Recognition of TrbH by a helical minibinder

The target was conjugal transfer protein TrbH from Luteibacter yeojuensis: MSVRWLALATTLGVAACSPVKQPARSVADGDPLRTAVVTDIVETMIAMYAPGVTPLAPARAMGGPFETALLGALRGRGYDVLITPGRGAAFDCHVDVLEGPVYRVVVSVGDSRLSRLWVVKGGEAYAGGAWAYRE

The starting binder had 72 residues: SDEEKEAKLLRKMIRIAKKLKKDGKSAKFIKKMAKKEFRKKKDEVGVDVDLIEQYFDDLYEFIEEEDEEEEQ

Co-folded model of the target and the binder:
């Protein structure tokens, strides 16, 4: 590869000069929203799905920072979270950014869905409503 | 999916609520407007109107602080 080839690669940086400007308090994957949401999901699931008798089968690859924290917390509370597809309740979770500081958390367990709104205000995360349940 | 449609409708209603709140409209007025909009879209979106009203009942007190950027 010639030196001119490398010089061309350097000039490409002009087109991609937009750093990720997630808000300076990018809490969607950060501390206050993630920690609060993970805790809330785990407590809600314990109330509805007994850990010792409800094995969880992830419905998709769940390796992001939020998913890793959630699965770890569920295991820490006694859930059997299957590593491979198995005979557990299908499990999924995602966080939607709605508008400004408002987020929606959706948890799927088997055929049931739970959702809740969250608000980030002043660097703190607050649940904005009761969990909505539907089958 | 119904979840995506619900999120889109919620996004719209939150934007409207922020503007109405900045304009001095009451929580009651905003919820009434939200209920009317959801009823028009009930069959299209597949979203339970009572669920959406519950979301706005619980959220109103938290969204009041969004004038611009935390000017408090």
């Amino acid at each position: 590869m010639s030196v001119r080839w490398l010089a061309l690669a350097t000039t490409l940086g002009v087109a991609a000069c937009s750093p990720v400007k997630q808000p300076a308090r990018s809490v969607a994957d950060g501390d206050p929203l993630r920690t609060a949401v993970v805790t809330d999901i785990v407590e809600t699931m314990i109330a509805m799905y007994a850990p010792g008798v409800t094995p969880l089968a992830p419905a998709r690859a769940m390796g992001g920072p939020f998913e890793t924290a959630l699965l770890g917390a569920l295991r820490g509370r006694g859930y059997d979270v299957l590593i491979t597809p198995g005979r557990g309740a299908a499990f999924d979770c995602h966080v939607d950014v709605l508008e400004g500081p408002v987020y929606r958390v959706v948890v799927s367990v088997g055929d049931s869905r739970l959702s809740r709104l969250w608000v980030v205000k002043g660097g703190e995360a607050y649940a904005g409503g009761a969990w909505a349940y539907r089958e | 999916s119904d979840e995506e449609k619900e999120a889109k409708l919620l996004r719209k209603m939150i934007r409207i609520a922020k503007k109405l709140k900045k304009d001095g409209k009451s929580a009651k007025f905003i919820k009434k407007m939200a209920k009317k909009e959801f009823r028009k879209k009930k069959d299209e979106v597949g979203v339970d109107v009572d669920l959406i009203e519950q979301y706005f009942d619980d959220l109103y007190e938290f969204i009041e602080e969004e004038d611009e950027e935390e000017e408090q």

The site comprised target strands and loops between Val97 and Arg134, mixing nonpolar side chains (Leu98, Val102, Leu117, Val119) with charged ones. The binder's first helix lay against target Leu98, Glu99 and Arg104, while its third crossed Leu117, Val119 and the loop around Gly128. All structures were predicted, and every effect was judged from the modelled interface rather than measured. Each mutant was made from the baseline, the best binder so far. All substitutions were in the binder, and residues numbered above 72 belong to the target.

The binder with Ile14 to Val, Leu51 to Phe and Ile63 to Leu was predicted to be comparable to the baseline. The shorter Val14 kept target Glu99 but no longer reached Leu98 or Val102. Phe51 still met Ala132, now joined by binder Gln54, and position 63 made no lasting contact. The substitutions were not kept.

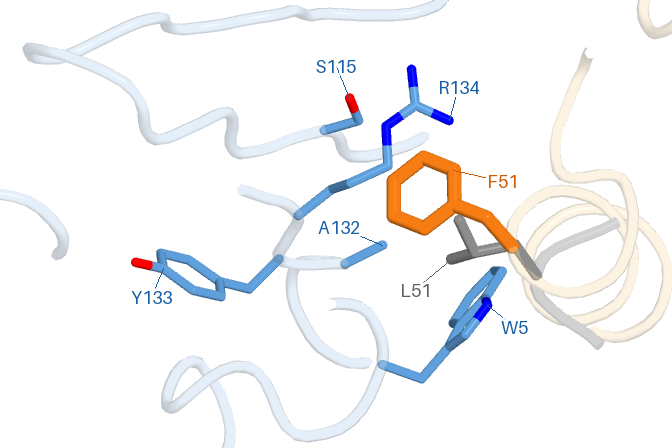
Leu51 to Phe near target Ser115 and Ala132, with the old side chain gray, the new one orange and target residues blue. These views use one predicted model apiece and draw its polar contacts as dashes; only those that persist from model to model count as bonds in the text.

Mutant Phe62 to Arg showed a loss in predicted affinity and was dropped. The ring had rested against target Val119, Tyr126 and Gly128, whereas the mutant could not be placed reliably. A charge probably suited that largely nonpolar patch poorly.

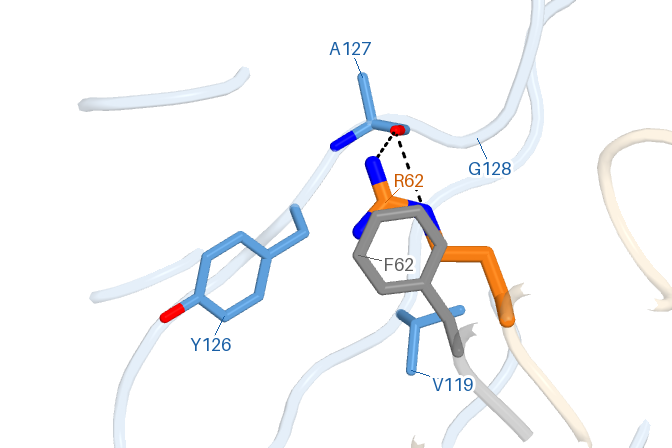
Phe62 to Arg beside target Val119, Tyr126 and Gly128.

With Leu9 to Phe, Asp58 to Val and Phe62 to Met, the modelled hold was far tighter, and this became the baseline. The binder shifted: Asp58 had met target Gly129, but Val58 lay against Val102, Leu117 and Val119, while Met62 left the ring's former patch for Pro101. Binder Lys18 gained a hydrogen bond to the Gly100 backbone, and position 9 stayed out of contact. Covering nonpolar surface with valine plausibly helped, though no substitution was tested alone.

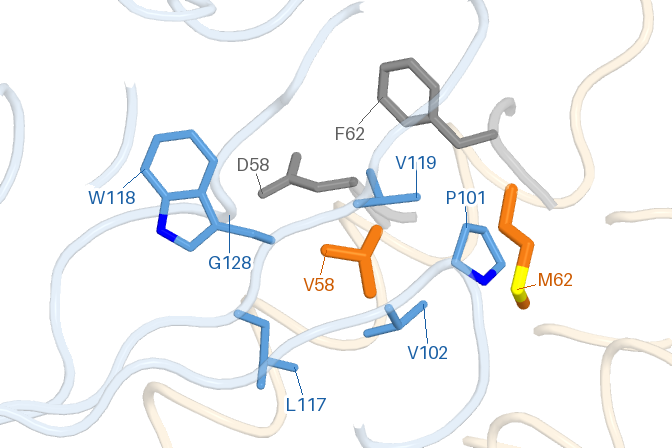
Asp58 to Val and Phe62 to Met near target Pro101, Val102, Leu117 and Val119.

Asp57 to Asn gave a stronger predicted binder and was carried forward. The side chain stayed against target Gly128, but its hydrogen bond moved from the backbone of Gly129 to that of Gly128. An amide can donate as well as accept hydrogen bonds, which may suit this loop better than a carboxylate.

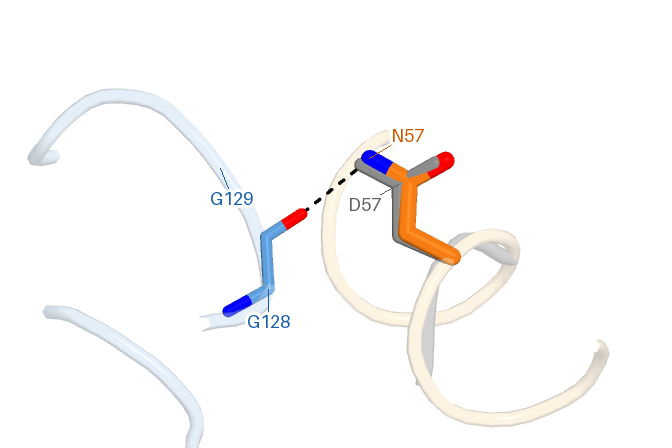
Asp57 to Asn at target Gly128 and Gly129.

The mutant combining Gln54 to Trp and Met62 to Ile suffered a large loss in computed affinity and was discarded. Gln54 had nestled among target Arg116, Leu117, Gly128 and Gly129, hydrogen bonding to the backbone of Leu117 and Ala130, while Met62 had touched Pro101. No dependable arrangement emerged for the mutant. Tryptophan may have been too bulky, although Ile62 could have contributed.

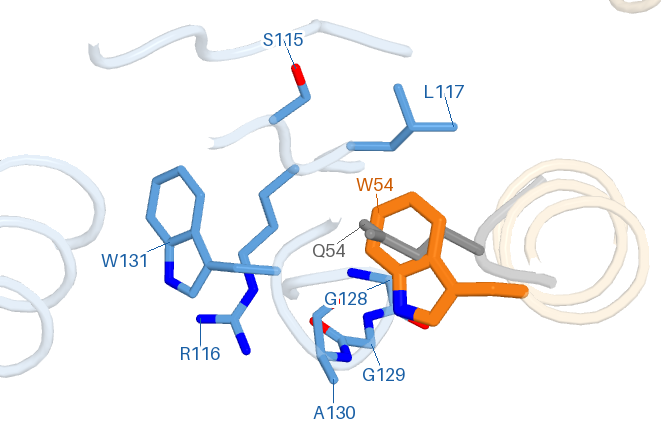
Gln54 to Trp, overlaid on the earlier pose, among target Leu117, Gly128 and Ala130.

Arg15 to Gln, Lys18 to Arg and Asp48 to Gln made the predicted hold far looser. Gln15 replaced a salt bridge to target Glu99 with a hydrogen bond, and Arg18 kept its bridge to Glu99 but lost the Gly100 backbone. Gln48 added Ser115 and Arg134 to its Ala132 contact. Weaker pairing around Glu99 may have outweighed those additions, and the baseline stood.

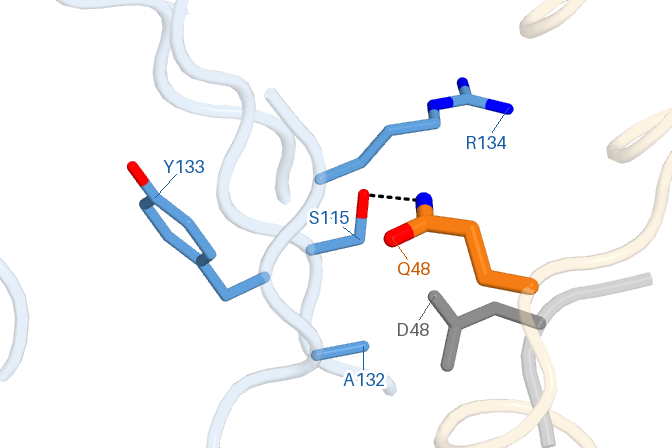
Asp48 to Gln near target Ser115, Ala132 and Arg134.

The binder with Arg11 to Tyr was predicted to be far weaker and was rejected. Arginine had lain against target Leu98 and hydrogen bonded to its backbone. Tyrosine touched Leu98 and Glu99 without that bond, suggesting that surface contact could not replace it.

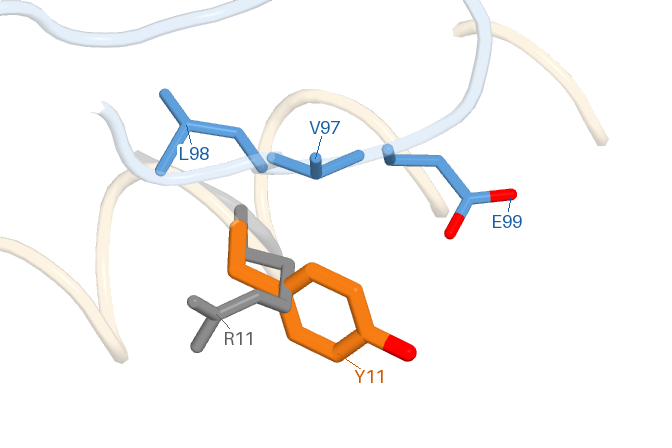
Arg11 to Tyr beside target Val97, Leu98 and Glu99.

Leu10 to Phe with Glu64 to Lys brought a loss in modelled affinity, and neither was kept. Phe10, like leucine, only grazed target Leu98 and Leu117. Position 64, previously out of contact, now brushed the like-charged Lys121. Binder Lys18 and Asp48 lost close contact with Glu99 and Ala132, respectively, but the cause remained uncertain.

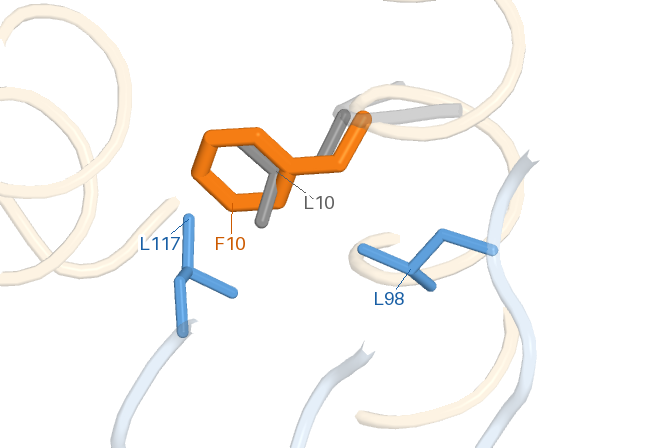
Leu10 to Phe near target Leu98 and Leu117.

Asp23 to Gln left the predicted hold neither tighter nor looser and was not adopted. Neither side chain engaged the target from this position on the first helix.

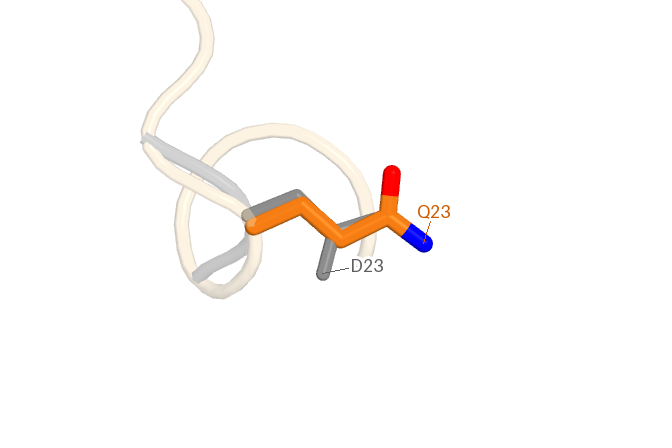
Asp23 to Gln, with no target residue near enough to draw.

The binder with Glu3 to Gln, Lys19 to Met and Tyr55 to Gln was computed to be far weaker and was set aside. In a shifted pose, Gln3 kept a backbone hydrogen bond with target Arg104 but lost the salt bridges to Arg104 and Arg113. Gln55 met Leu117 more fully than tyrosine had, and position 19 stayed clear. The missing charge was a plausible cause, though not isolated.

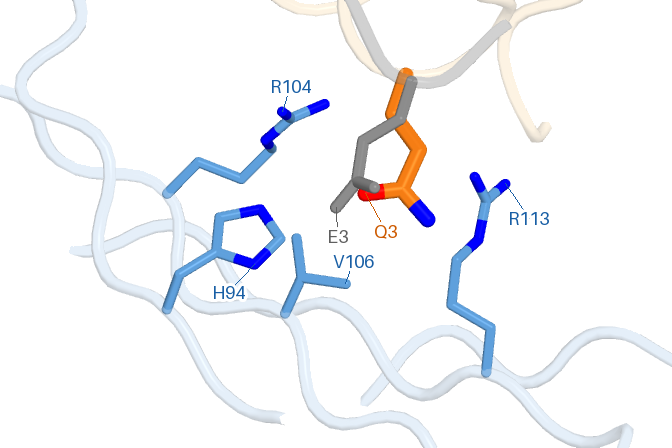
Glu3 to Gln among target His94, Arg104, Val106 and Arg113.

Mutant Asp48 to Asn showed essentially no change in predicted affinity, so Asp48 stayed. This loop residue kept target Ala132 and added a hydrogen bond to the Tyr133 backbone, without evident benefit.

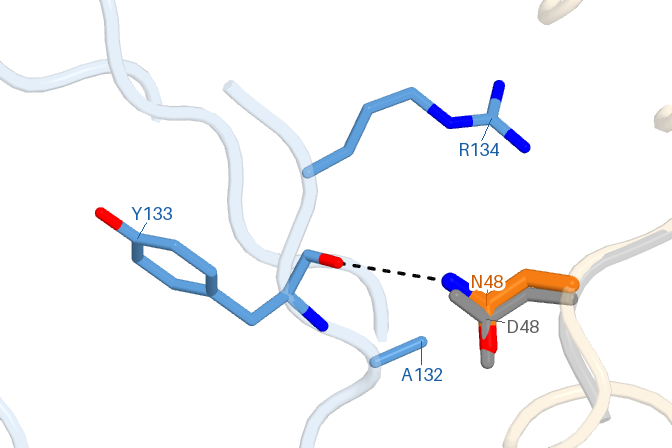
Asp48 to Asn beside target Ala132, Tyr133 and Arg134.

With Gln54 to Lys, the modelled hold was far looser, and glutamine was retained. The mutant had no trustworthy placement. Lysine cannot accept a hydrogen bond and is costly to bury, so it probably could not reproduce the amide's fit to the target backbone at Leu117 and Ala130.

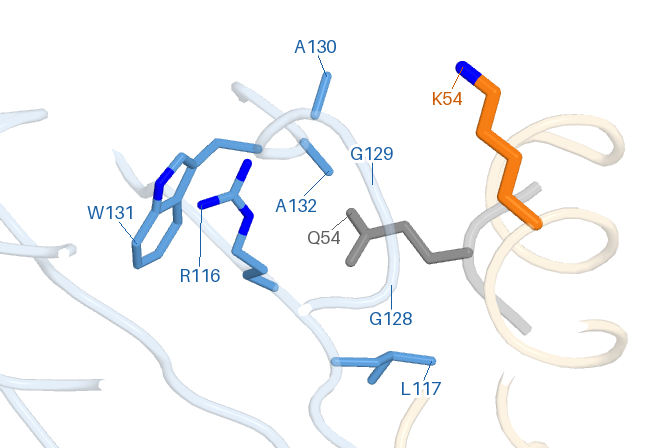
Gln54 to Lys, overlaid on the earlier pose, among target Arg116, Leu117 and Ala130.

Glu6 to Ala, Arg15 to Lys and Phe29 to Trp gave a far weaker predicted binder, which was dropped. Ala6 lost the salt bridge to target Arg134, and Lys15, though still positive, touched Glu99 without pairing with it. Binder Lys18 also lost its bond to Gly100. Position 29, on the second helix, remained outside the interface. The lost charge pairs may have been responsible.

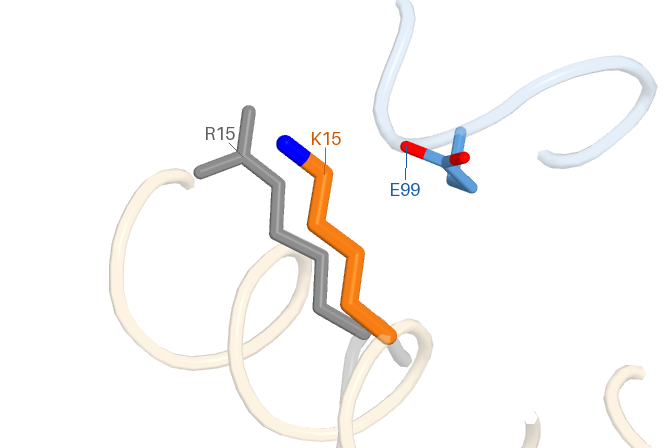
Arg15 to Lys beside target Glu99.

The mutant with Asp2 to Glu, Arg11 to Asn and Leu51 to Phe showed a large loss in computed affinity and was not kept. Asn11 bonded to the target backbone at Glu99 instead of Leu98, and binder Lys18 lost its Glu99 salt bridge. Phe51 gave up Ser115, and Glu2 a faint contact with Arg134. The result echoed the earlier removal of Arg11 without isolating it.

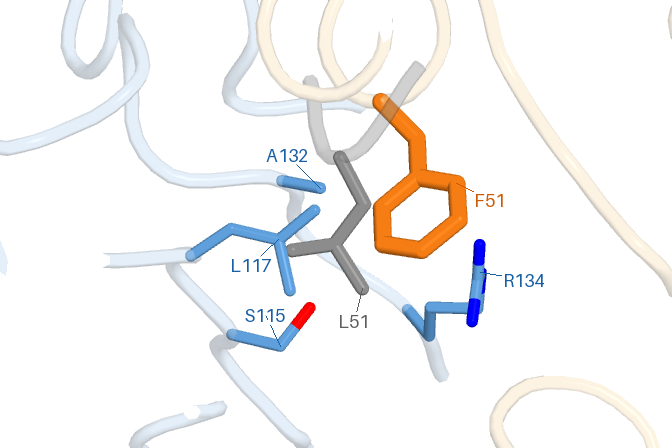
Leu51 to Phe near target Ser115, Leu117 and Ala132.

Glu61 to Ile and Glu65 to Ser tightened the predicted hold, and both entered the baseline. Glu61 had touched target Val119 and formed a salt bridge with Lys121, whereas Ile61 lay against Val119, Lys121 and Tyr126. Ser65 largely withdrew from Lys121. Broader nonpolar contact may have been worth more than the charge pair.

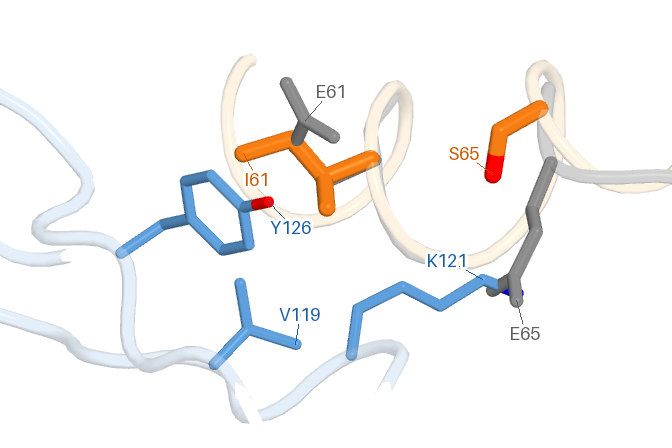
Glu61 to Ile and Glu65 to Ser near target Val119, Lys121 and Tyr126.

The binder with Glu6 to Trp, Leu10 to Trp and Ser65 to Gln was predicted to be weaker and was discarded. Trp6 abandoned target Arg134 for Leu98 and Glu99, Trp10 reached Glu99, Gly100 and Val102, and Gln65 met Lys121. The pose shifted, costing binder Glu3 its Arg113 salt bridge and Arg11 its Leu98 hydrogen bond. The large rings may have displaced the first helix.

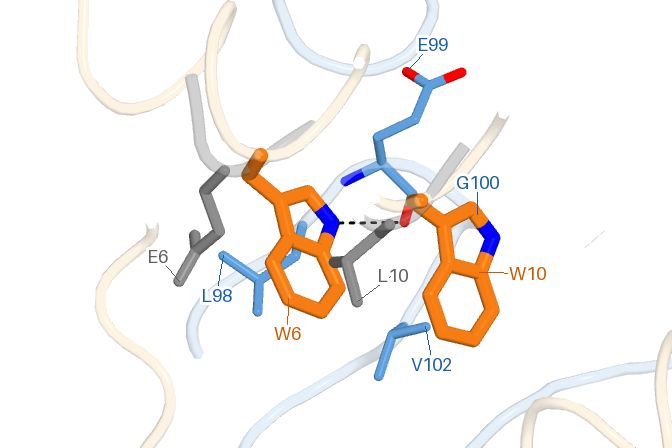
Glu6 to Trp and Leu10 to Trp near target Leu98, Glu99, Gly100 and Val102.

Arg15 to Tyr with Gln54 to Leu caused a large loss in modelled affinity, leaving the baseline unchanged. Both positions kept their neighbors, but Tyr15 lost the salt bridge to target Glu99, and Leu54 the hydrogen bonds to Leu117 and Ala130. Filling the space without the polar bonds was apparently insufficient.

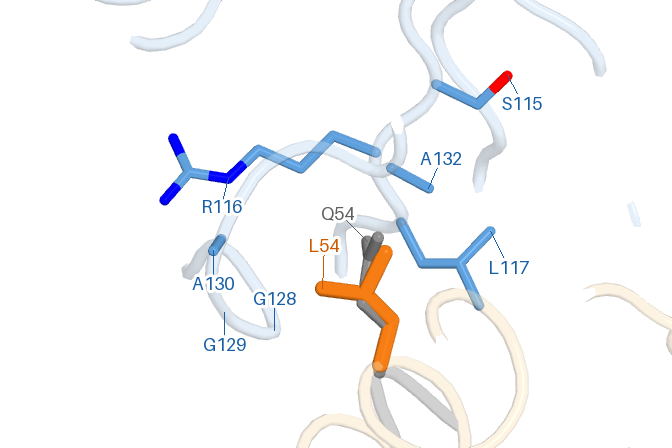
Gln54 to Leu among target Arg116, Leu117, Gly129 and Ala130.

With Lys8 to Glu, Glu64 to Lys and Glu70 to Asp, the predicted hold was about the same, and none was adopted. These positions made no lasting contact before or after, although the pose shifted and binder Val58 gained contact with target Leu117.

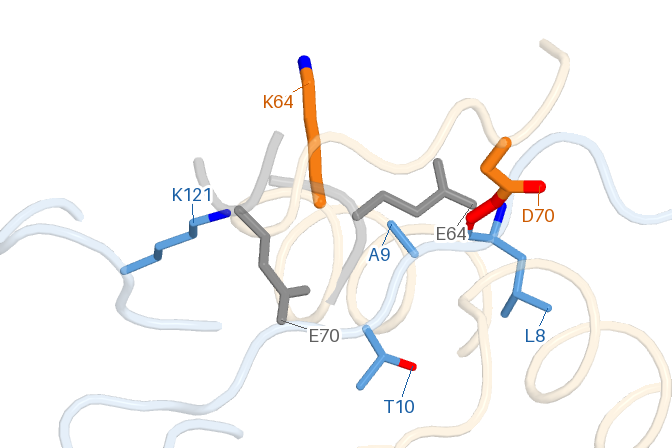
Glu64 to Lys and Glu70 to Asp, with target Leu8, Ala9, Thr10 and Lys121.

The best design overall, predicted to bind far better than the start, carried Leu9 to Phe, Asp57 to Asn, Asp58 to Val, Glu61 to Ile, Phe62 to Met and Glu65 to Ser: SDEEKEAKFLRKMIRIAKKLKKDGKSAKFIKKMAKKEFRKKKDEVGVDVDLIEQYFNVLYIMIESEDEEEEQ

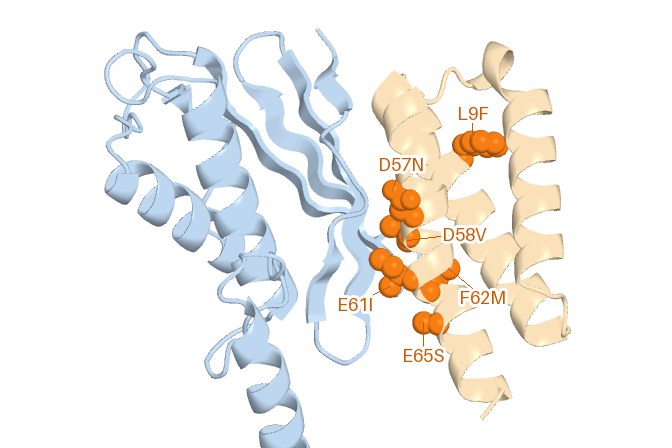
The final complex, with the target pale blue, the binder pale orange and side chains that differ from the start as orange spheres.

On the binder's third helix, the predictions favored moderately sized nonpolar side chains at 58, 61 and 62, covering target Pro101, Val102, Val119 and Tyr126, beside amides at 54 and 57 that bonded to the target backbone. On the first helix, they favored Arg11 at the Leu98 backbone and, on the less direct evidence of combined substitutions, Arg15 and Lys18 at Glu99, with Glu3 and Glu6 facing the target's arginines. They disfavored replacing Gln54 or Arg11, breaking those charge pairs, placing large rings at 6 and 10, or putting arginine at 62.